# Redesigning a nanobody against the toxin RelE

The target was the addiction module toxin RelE from the Parcubacteria group.

Target sequence: MRRINLTARAQKFLHKLPPKHERQVVGKIASLADNPLPSDSKQLTGYALLRRADIGEYRIIYDTEKTTLFVILIGRRNDSDVYKELRRAM

Starting nanobody, numbered sequentially rather than by an antibody scheme: QVQLQESGGGLVQPGGSLRLSCAASGSIFFIIYMGWYRQTPGNQRELVATISSGGTKVYADSLKGRFTISRENAENTVYLQMNSLKPEDTAIYYCKYLDITSSGEPATYWGQGTQVTVSS

This is the structural model for those sequences.
Amino acid sequence: MRRINLTARAQKFLHKLPPKHERQVVGKIASLADNPLPSDSKQLTGYALLRRADIGEYRIIYDTEKTTLFVILIGRRNDSDVYKELRRAM
Amino acid sequence: QVQLQESGGGLVQPGGSLRLSCAASGSIFFIIYMGWYRQTPGNQRELVATISSGGTKVYADSLKGRFTISRENAENTVYLQMNSLKPEDTAIYYCKYLDITSSGEPATYWGQGTQVTVSS
Repeated sequence: MRRINLTARAQKFLHKLPPKHERQVVGKIASLADNPLPSDSKQLTGYALLRRADIGEYRIIYDTEKTTLFVILIGRRNDSDVYKELRRAM
Repeated sequence: QVQLQESGGGLVQPGGSLRLSCAASGSIFFIIYMGWYRQTPGNQRELVATISSGGTKVYADSLKGRFTISRENAENTVYLQMNSLKPEDTAIYYCKYLDITSSGEPATYWGQGTQVTVSS
């Protein structure tokens, strides 16, 4: 399992979640650290090194490094603002 | 079983400083983040600060510049340096670890809490 690093923005998002939703998102992050290329993930258009994966109503934007999973951003699936936040973080 | 124990709380005068520590007993497998929360009677626990395994720090906006979170690499120990303390900082301070267990499941651990009282 890869090491897991969270950006400040990703941590802030997790802190706003109800405990059940935090566990669901963290569980998905753990599975991505074990297999970063699950069939339900996609390369993010315009960012060759970034991927997205979803769990429930949430979207995880992450980097596919060999030894470390970098969780760049977490947001809601239907929120176009997640991509605006990504541009600011990059 | 993982158990967390806070230390370093106590009574201090306004303007003073305290340094909180959190030690874990048991096996921590894979930290997502560690941090500090605080609670006053009749209120929900509120975030103070967290630090990820990669060292990225987050602070509650109301505490900017007065508190510093840090960690010891090899020991999975988290610290909170609290400076310029005010009576409004009086609370029970809890440490929290969010871990991924050896079975791959998320696990949240809370300490028992340490009282910080800021009073003349």

All structures and binding outcomes described here were computed, and none was measured.

## Step 1: Tyr33Asp

In the starting design, Tyr33 of the binder's CDR1 lay against target His15 and hydrogen-bonded to target Glu22. Swapping it for aspartate was strongly disfavored by the calculation, and the starting design remained the current lead.

The variant could not be placed reliably on the target. A likely explanation is that aspartate removed the ring resting on His15 and brought a negative charge near the acidic Glu22.

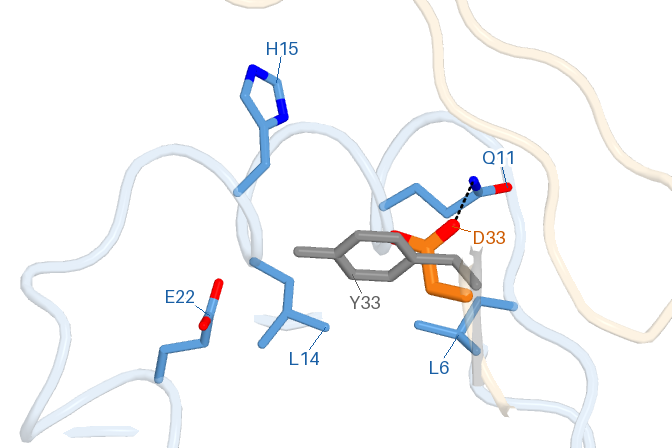
Tyr33Asp beside target His15 and Glu22, with the old side chain gray, the new one orange and target residues blue. The close-ups each come from a single predicted structure, whose polar contacts are dashed; the text follows the consensus of the predictions, so the two can differ.

## Step 2: Ser52Gln

Ser52, in CDR2, only grazed target Leu6 and Gln11. The calculation disfavored glutamine here, and the swap was dropped.

Gln52 contacted both residues, hydrogen-bonding to Gln11 and the Leu6 backbone. However, binder Ile32 lost contact with Leu6, and the hydrogen bonds from binder Ser53 to target Ile4 and from binder Thr56 to Gln11 disappeared. The long side chain probably made its bonds at its neighbors' expense.

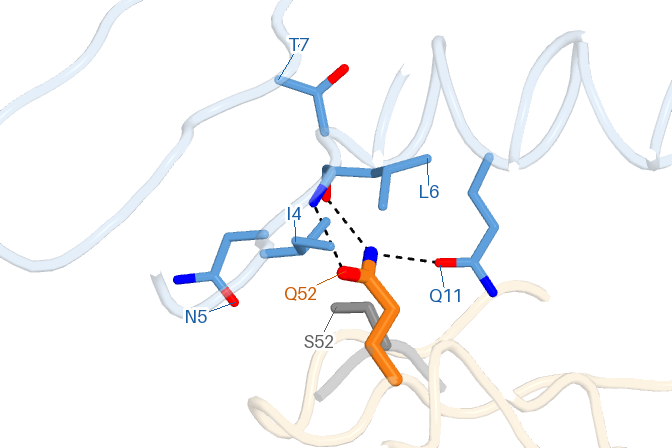
Ser52Gln with target Ile4, Leu6 and Gln11.

## Step 3: Val58Leu

Val58 of CDR2 sat against Ala8, Gln11 and Lys12 on a target helix. Leucine in its place was disfavored, so valine stayed.

Leu58 kept Gln11 and Lys12 but lost Ala8. Target His15 exchanged binder Tyr33 and Thr50 for framework Tyr37, and binder Ser52 gained a hydrogen bond to target Asn5. The larger side chain may have shifted the binder on the helix.

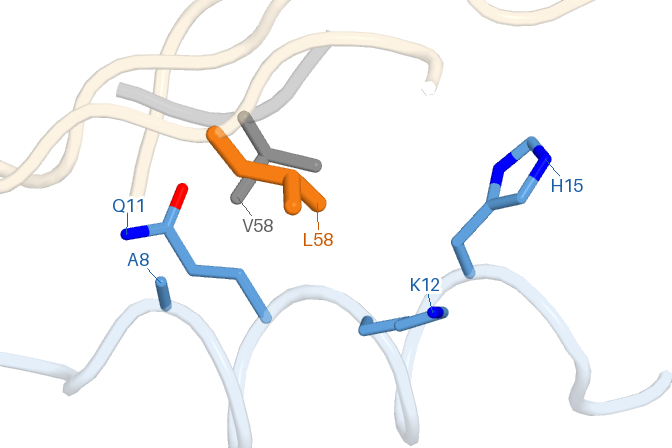
Val58Leu with target Ala8, Gln11, Lys12 and His15.

## Step 4: Phe30Gln

Phe30 in CDR1 rested on Met1, the target's first residue. The calculation strongly favored glutamine, and this variant became the current lead.

Gln30 hydrogen-bonded to the backbone of target Arg2 and Ile4 and lay along Arg3 and Ile4. An exposed strand offers backbone groups that an amide can pair with, which probably anchored the loop better than a ring on the chain's end.

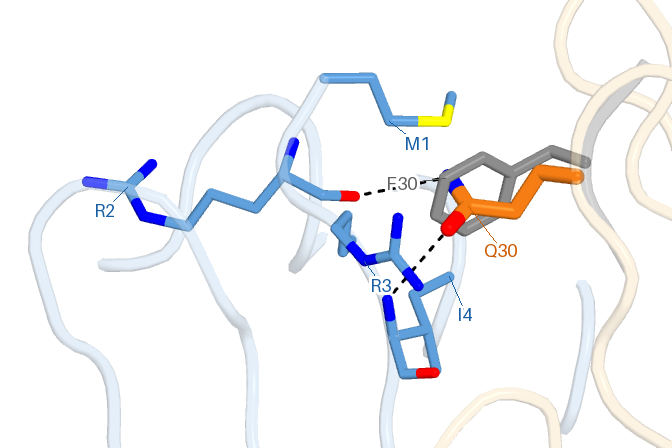
Phe30Gln with target Met1, Arg2, Arg3 and Ile4.

## Step 5: Ser52Ala

Binder Ser52, with its glancing contact to target Leu6 and Gln11, was changed to alanine. This swap was favored by the calculation and joined Gln30 in the current lead.

Ala52 settled against Gln11. The serine hydroxyl had made no steady hydrogen bond to the target, so removing it may have avoided the cost of burying an unpaired polar group.

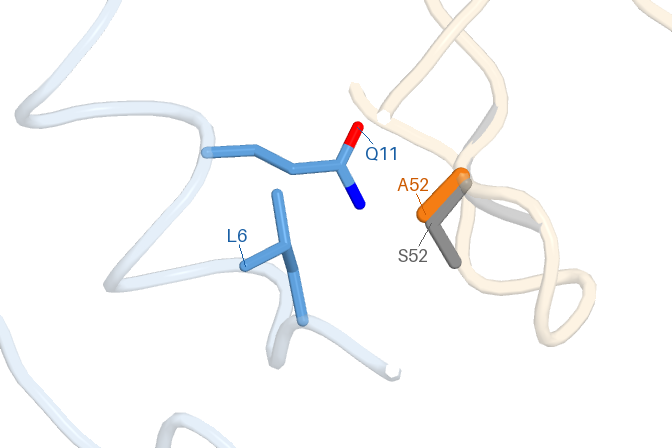
Ser52Ala with target Leu6 and Gln11.

## Step 6: Phe29Leu

Phe29 of CDR1 just brushed target Met1. The calculation was indifferent to leucine, and the current lead stood.

Leu29 had no lasting contact with the target, and binder Gln30 lost its hydrogen bond to the target's Ile4 backbone. Neither loss appeared to matter much.

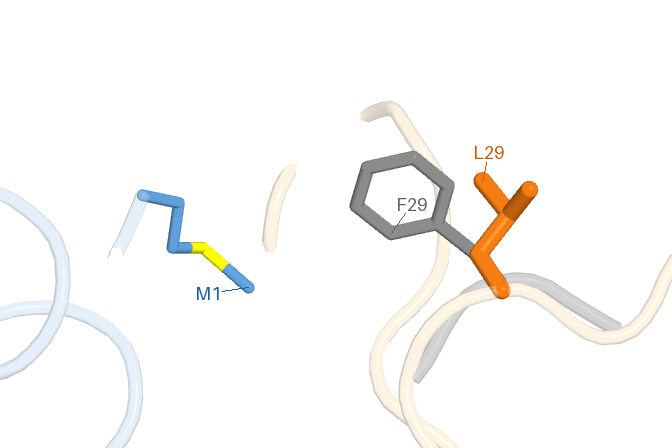
Phe29Leu with target Met1.

## Step 7: Val58Met/Ile100Leu

This step swapped CDR2 Val58, which touched target Ala8, Gln11 and Lys12, together with CDR3 Ile100, which touched target Met1, Val26 and Ala30. The pair was strongly disfavored and was discarded.

Met58 kept valine's partners, while Leu100 lost Val26. Binder Gln30 lost its bond to target Arg2 and its packing on Ile4, and target His15 passed from binder Tyr33 to Tyr37. A new salt bridge from binder Asp61 to Lys12 evidently did not compensate. The fit seems to have been widely disturbed, but neither swap can be blamed alone.

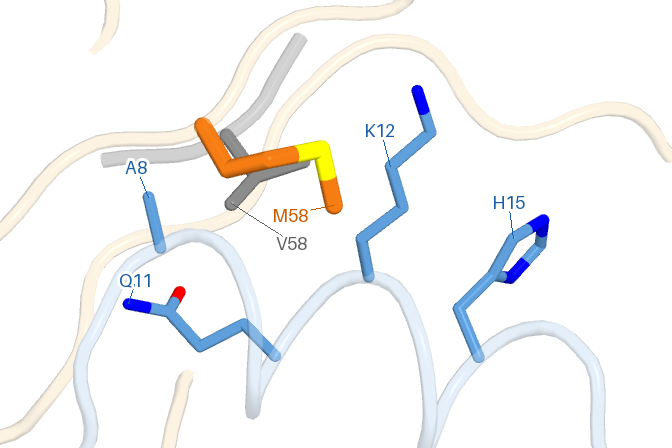
Val58Met with target Ala8, Gln11, Lys12 and His15.

## Step 8: Thr56Val

Thr56 in CDR2 leaned on target Ala8, and its backbone hydrogen-bonded to target Gln11. Valine was neither favored nor disfavored, so the current lead kept threonine.

Val56 preserved those contacts and added target Thr7, while binder Gln30 slipped off target Arg3. The two side chains are nearly the same shape, which suggests that the hydroxyl was dispensable.

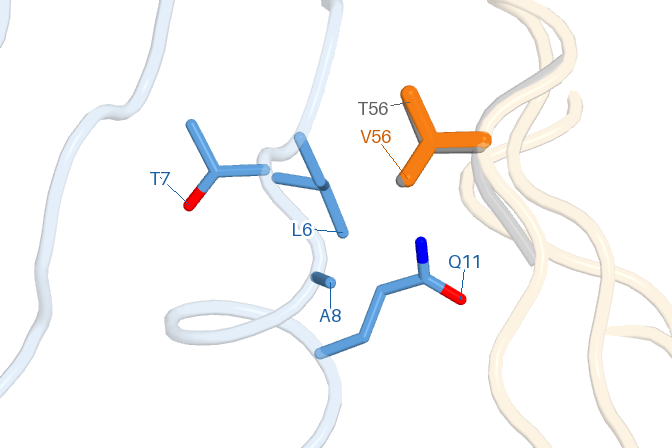
Thr56Val with target Thr7, Ala8 and Gln11.

## Step 9: Ile32Leu

Ile32 of CDR1 covered the target's hydrophobic Ile4 and Leu6. With leucine, the calculation showed no real preference, and the swap was not kept.

Leu32 held both contacts and also reached target Val26. This patch apparently accepted either branching pattern, and an added contact did not ensure better predicted binding.

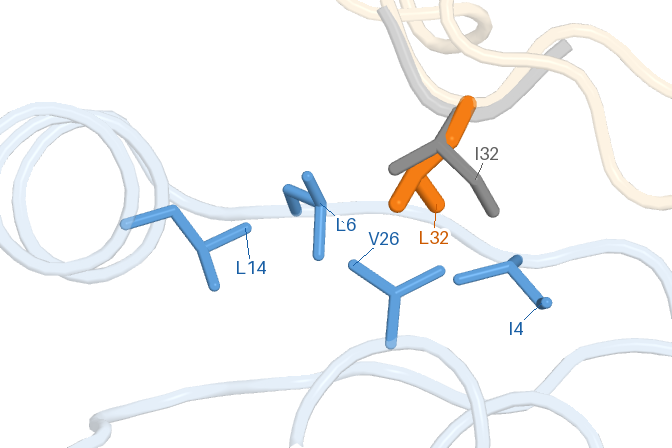
Ile32Leu with target Ile4, Leu6, Leu14 and Val26.

## Step 10: Thr56Leu

Binder Thr56, still against target Ala8 and bonded through its backbone to Gln11, was next swapped for leucine. The calculation disfavored the change, leaving the current lead as it was.

Leu56 kept the backbone bond but moved from Ala8 to target Thr7. Binder Ser53 and Gly54 gained hydrogen bonds to target Asn5, while binder Leu98 lost target Val26. Since valine had been tolerated, leucine's size or shape was a likelier problem than its hydrophobicity.

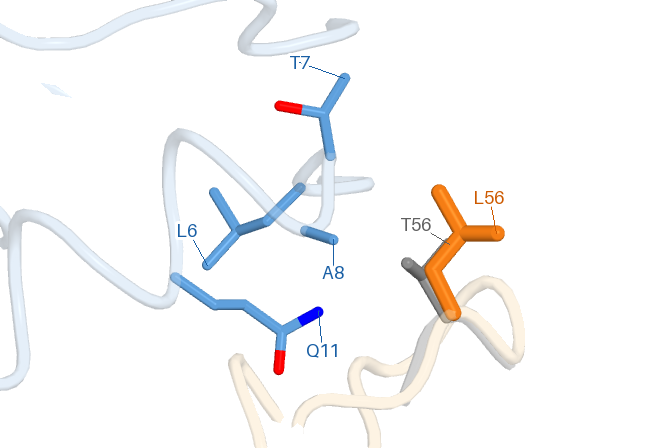
Thr56Leu with target Thr7, Ala8 and Gln11.

## Step 11: Ala52Asn

Binder Ala52 sat against target Gln11. Asparagine came out about even in the calculation, and alanine was retained.

Asn52 kept that packing and hydrogen-bonded to Gln11 and the target's Leu6 backbone. Meanwhile, binder Thr56 lost its bond to Gln11 and binder Leu98 lost target Val26. Gains and losses may have canceled, with this shorter amide easier to accommodate than glutamine.

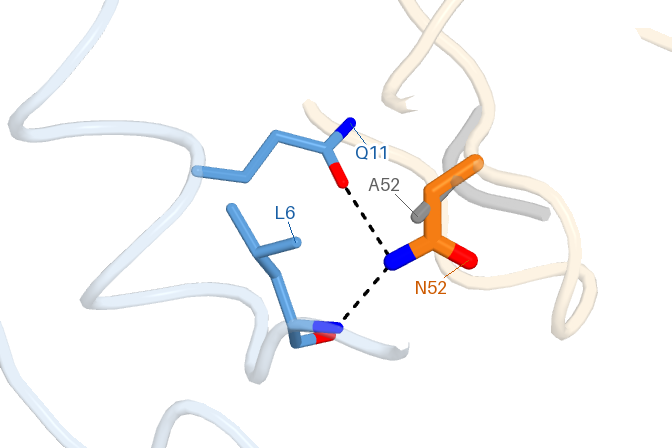
Ala52Asn with target Leu6 and Gln11.

## Step 12: Gln30Asp

Binder Gln30 hydrogen-bonded to the backbone of target Arg2 and Ile4 and lay along Arg3 and Ile4. Aspartate was disfavored by the calculation, so glutamine remained.

Asp30 touched only target Met1 and formed no salt bridge with the nearby arginines. It is shorter than glutamine and its charged side chain cannot donate a hydrogen bond, which probably prevented the same pairing with the backbone.

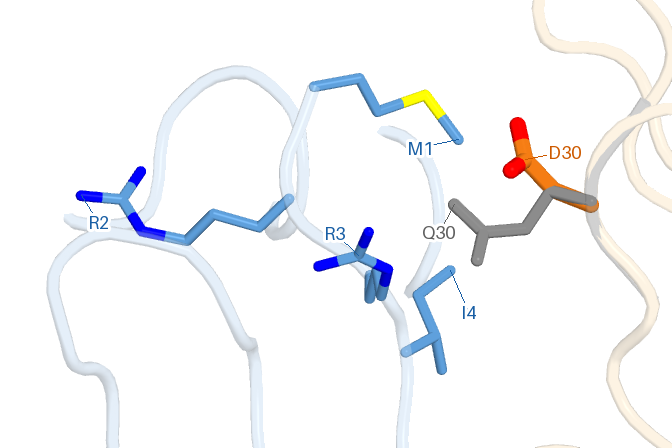
Gln30Asp with target Met1, Arg2, Arg3 and Ile4.

## Step 13: Val58Ile

Binder Val58, nestled among target Ala8, Gln11 and Lys12, was enlarged by one carbon to isoleucine. The calculation disfavored this swap, and it was set aside.

Ile58 touched the same residues, so the contacts did not explain the result. Together with the leucine variant, it suggested little room for anything larger than valine.

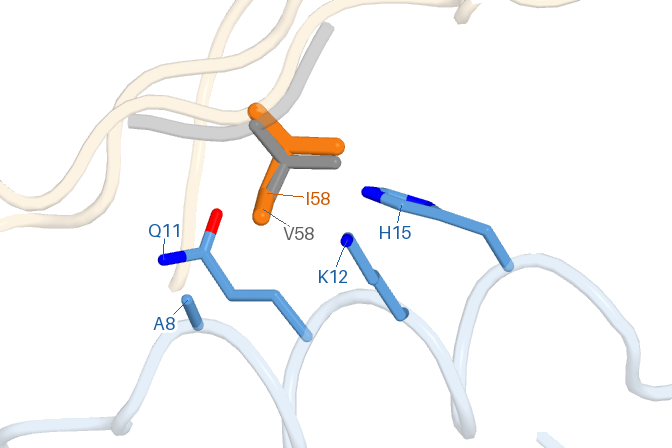
Val58Ile with target Ala8, Gln11, Lys12 and His15.

## Step 14: Glu105Leu

Glu105 in CDR3 formed a salt bridge with target Arg23. Leucine made little difference to the calculation and was not adopted.

Leu105 made no consistent contact with the target. The lost bridge had apparently been worth little, as is common when water competes for both charges.

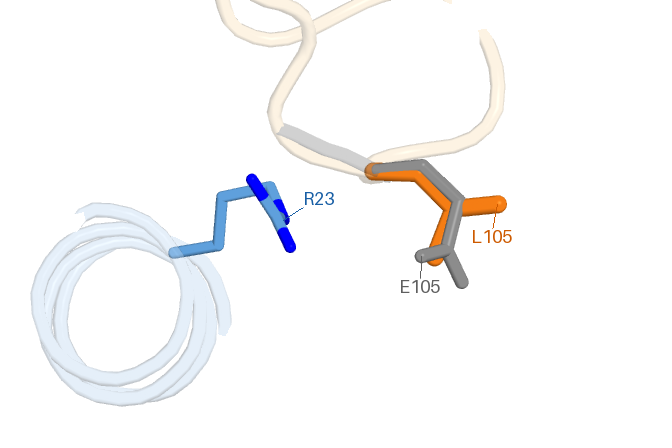
Glu105Leu with target Arg23.

## Step 15: Tyr33Val/Pro106Ser

Binder Tyr33 touched target His15 and hydrogen-bonded to Glu22. Pro106 of CDR3 lay on target Arg23, Val26 and Gly27, with a backbone hydrogen bond to Arg23. Swapping both was disfavored, and neither change was carried forward.

Val33 only skimmed target Leu6 and Gln11, and Ser106 lost Gly27 and the backbone bond. Binder Gln30 also lost much of its hold, although binder Tyr37 and Thr108 gained bonds to His15 and Glu22, respectively. Losing the aromatic ring, proline's rigidity or both could have been responsible.

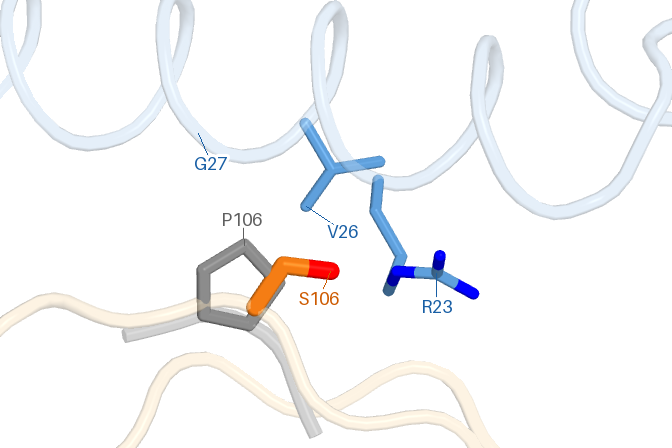
Pro106Ser with target Arg23, Val26 and Gly27.

## Step 16: Ser53Gly/Thr56Val

In CDR2, Ser53 hydrogen-bonded to the backbone of target Ile4, while Thr56 contacted target Ala8 and Gln11. The calculation favored the double swap, which became the current lead.

Gly53 had no stable target contact, and binder Leu98 lost target Val26. Val56 touched target Thr7 and Ala8 and kept its backbone bond to Gln11. Valine alone had been neutral in step 8, so the gain seemed to need glycine, alone or in combination. The contacts did not explain why, though glycine may have let the loop relax.

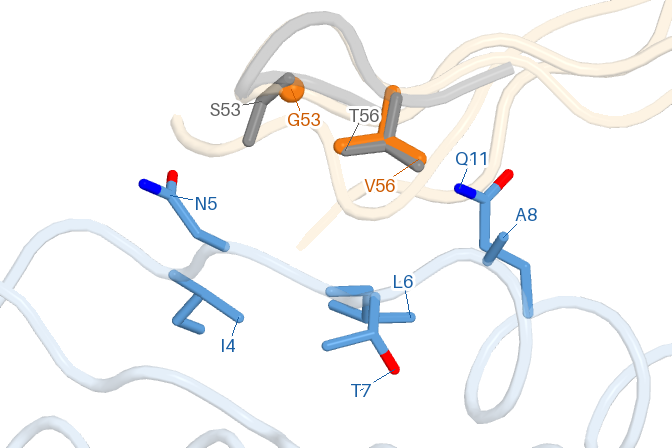
Ser53Gly/Thr56Val with target Ile4, Thr7, Ala8 and Gln11.

## Step 17: Phe29Leu

In the current lead, Phe29 of CDR1 had no persistent contact with the target. Leucine, tried again in this setting, was neutral in the calculation and was left out.

Leu29 also stayed clear of the target, consistent with a position outside the working interface.

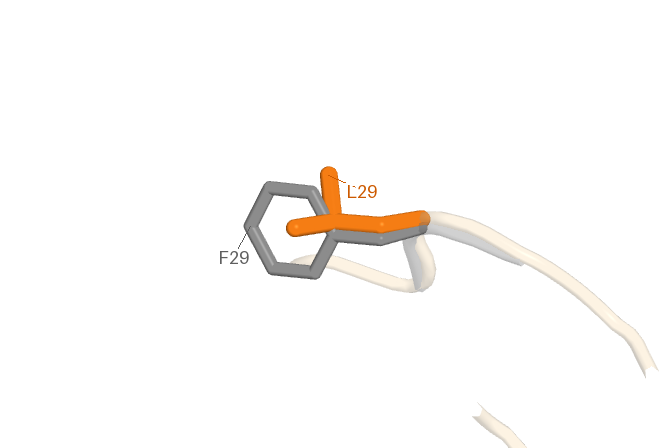
Phe29Leu, with no target residue near enough to be drawn.

## Step 18: Ser103Ala

Ser103 in CDR3 had no regular partner on the target. The calculation neither favored nor disfavored alanine, and serine stayed.

Ala103 found no partner either, although binder Ile100 gained contact with target Val26. The hydroxyl probably played little part at the interface.

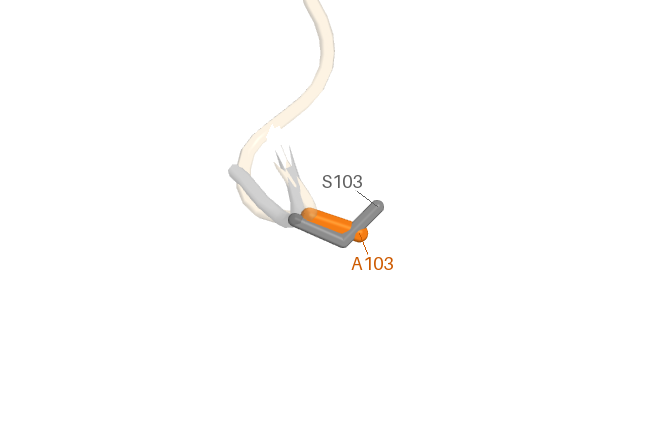
Ser103Ala, with no target residue near enough to be drawn.

## The final design

The best design overall came from step 16 and carried Phe30Gln/Ser52Ala/Ser53Gly/Thr56Val. The calculation strongly favored it over the starting nanobody, and its interface was predicted with confidence.

Final sequence: QVQLQESGGGLVQPGGSLRLSCAASGSIFQIIYMGWYRQTPGNQRELVATIAGGGVKVYADSLKGRFTISRENAENTVYLQMNSLKPEDTAIYYCKYLDITSSGEPATYWGQGTQVTVSS

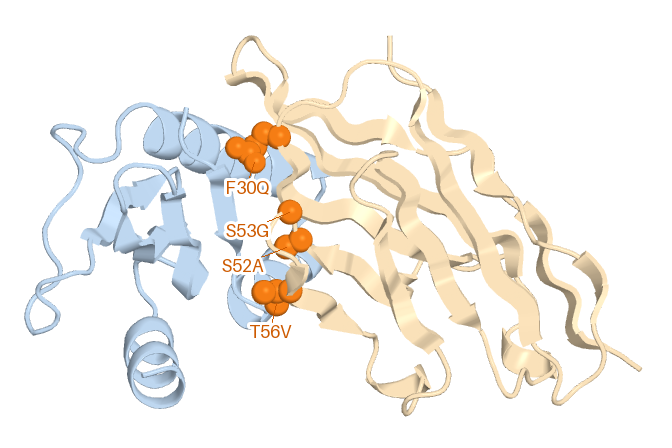
The whole final complex, with the target pale blue, the binder pale orange and side chains that differ from the start as orange spheres.

## What this target wants from a binder

Along the target's N-terminal strand, the predictions favored glutamine at binder position 30, a neutral amide long enough to reach the backbone, over phenylalanine or aspartate. At binder position 32, either isoleucine or leucine suited target Ile4 and Leu6.

Around target Ala8, Gln11 and Lys12, they favored a compact CDR2: alanine or asparagine at 52, threonine or valine at 56, and valine at 58. Glycine at 53 was favored alongside Val56.

In the rest of the modeled interface, binder Tyr33, Tyr37, Leu47 and Thr50 surrounded target His15, and binder Tyr33, Lys96 and Leu98 engaged target Glu22, the lysine through a salt bridge. Binder Ile100 and Pro106 supplied nonpolar packing on target Met1, Val26, Gly27 and Ala30. Of these binder residues, only Tyr33 was swapped alone, so the needs of the others are less certain.

The predictions argued against aspartate at binder position 33, glutamine at 52, leucine at 56 and larger side chains at 58, and they were indifferent to the swaps at 29, 103 and 105. Overall, they favored side chains that fit without crowding their neighbors over those that simply added contacts.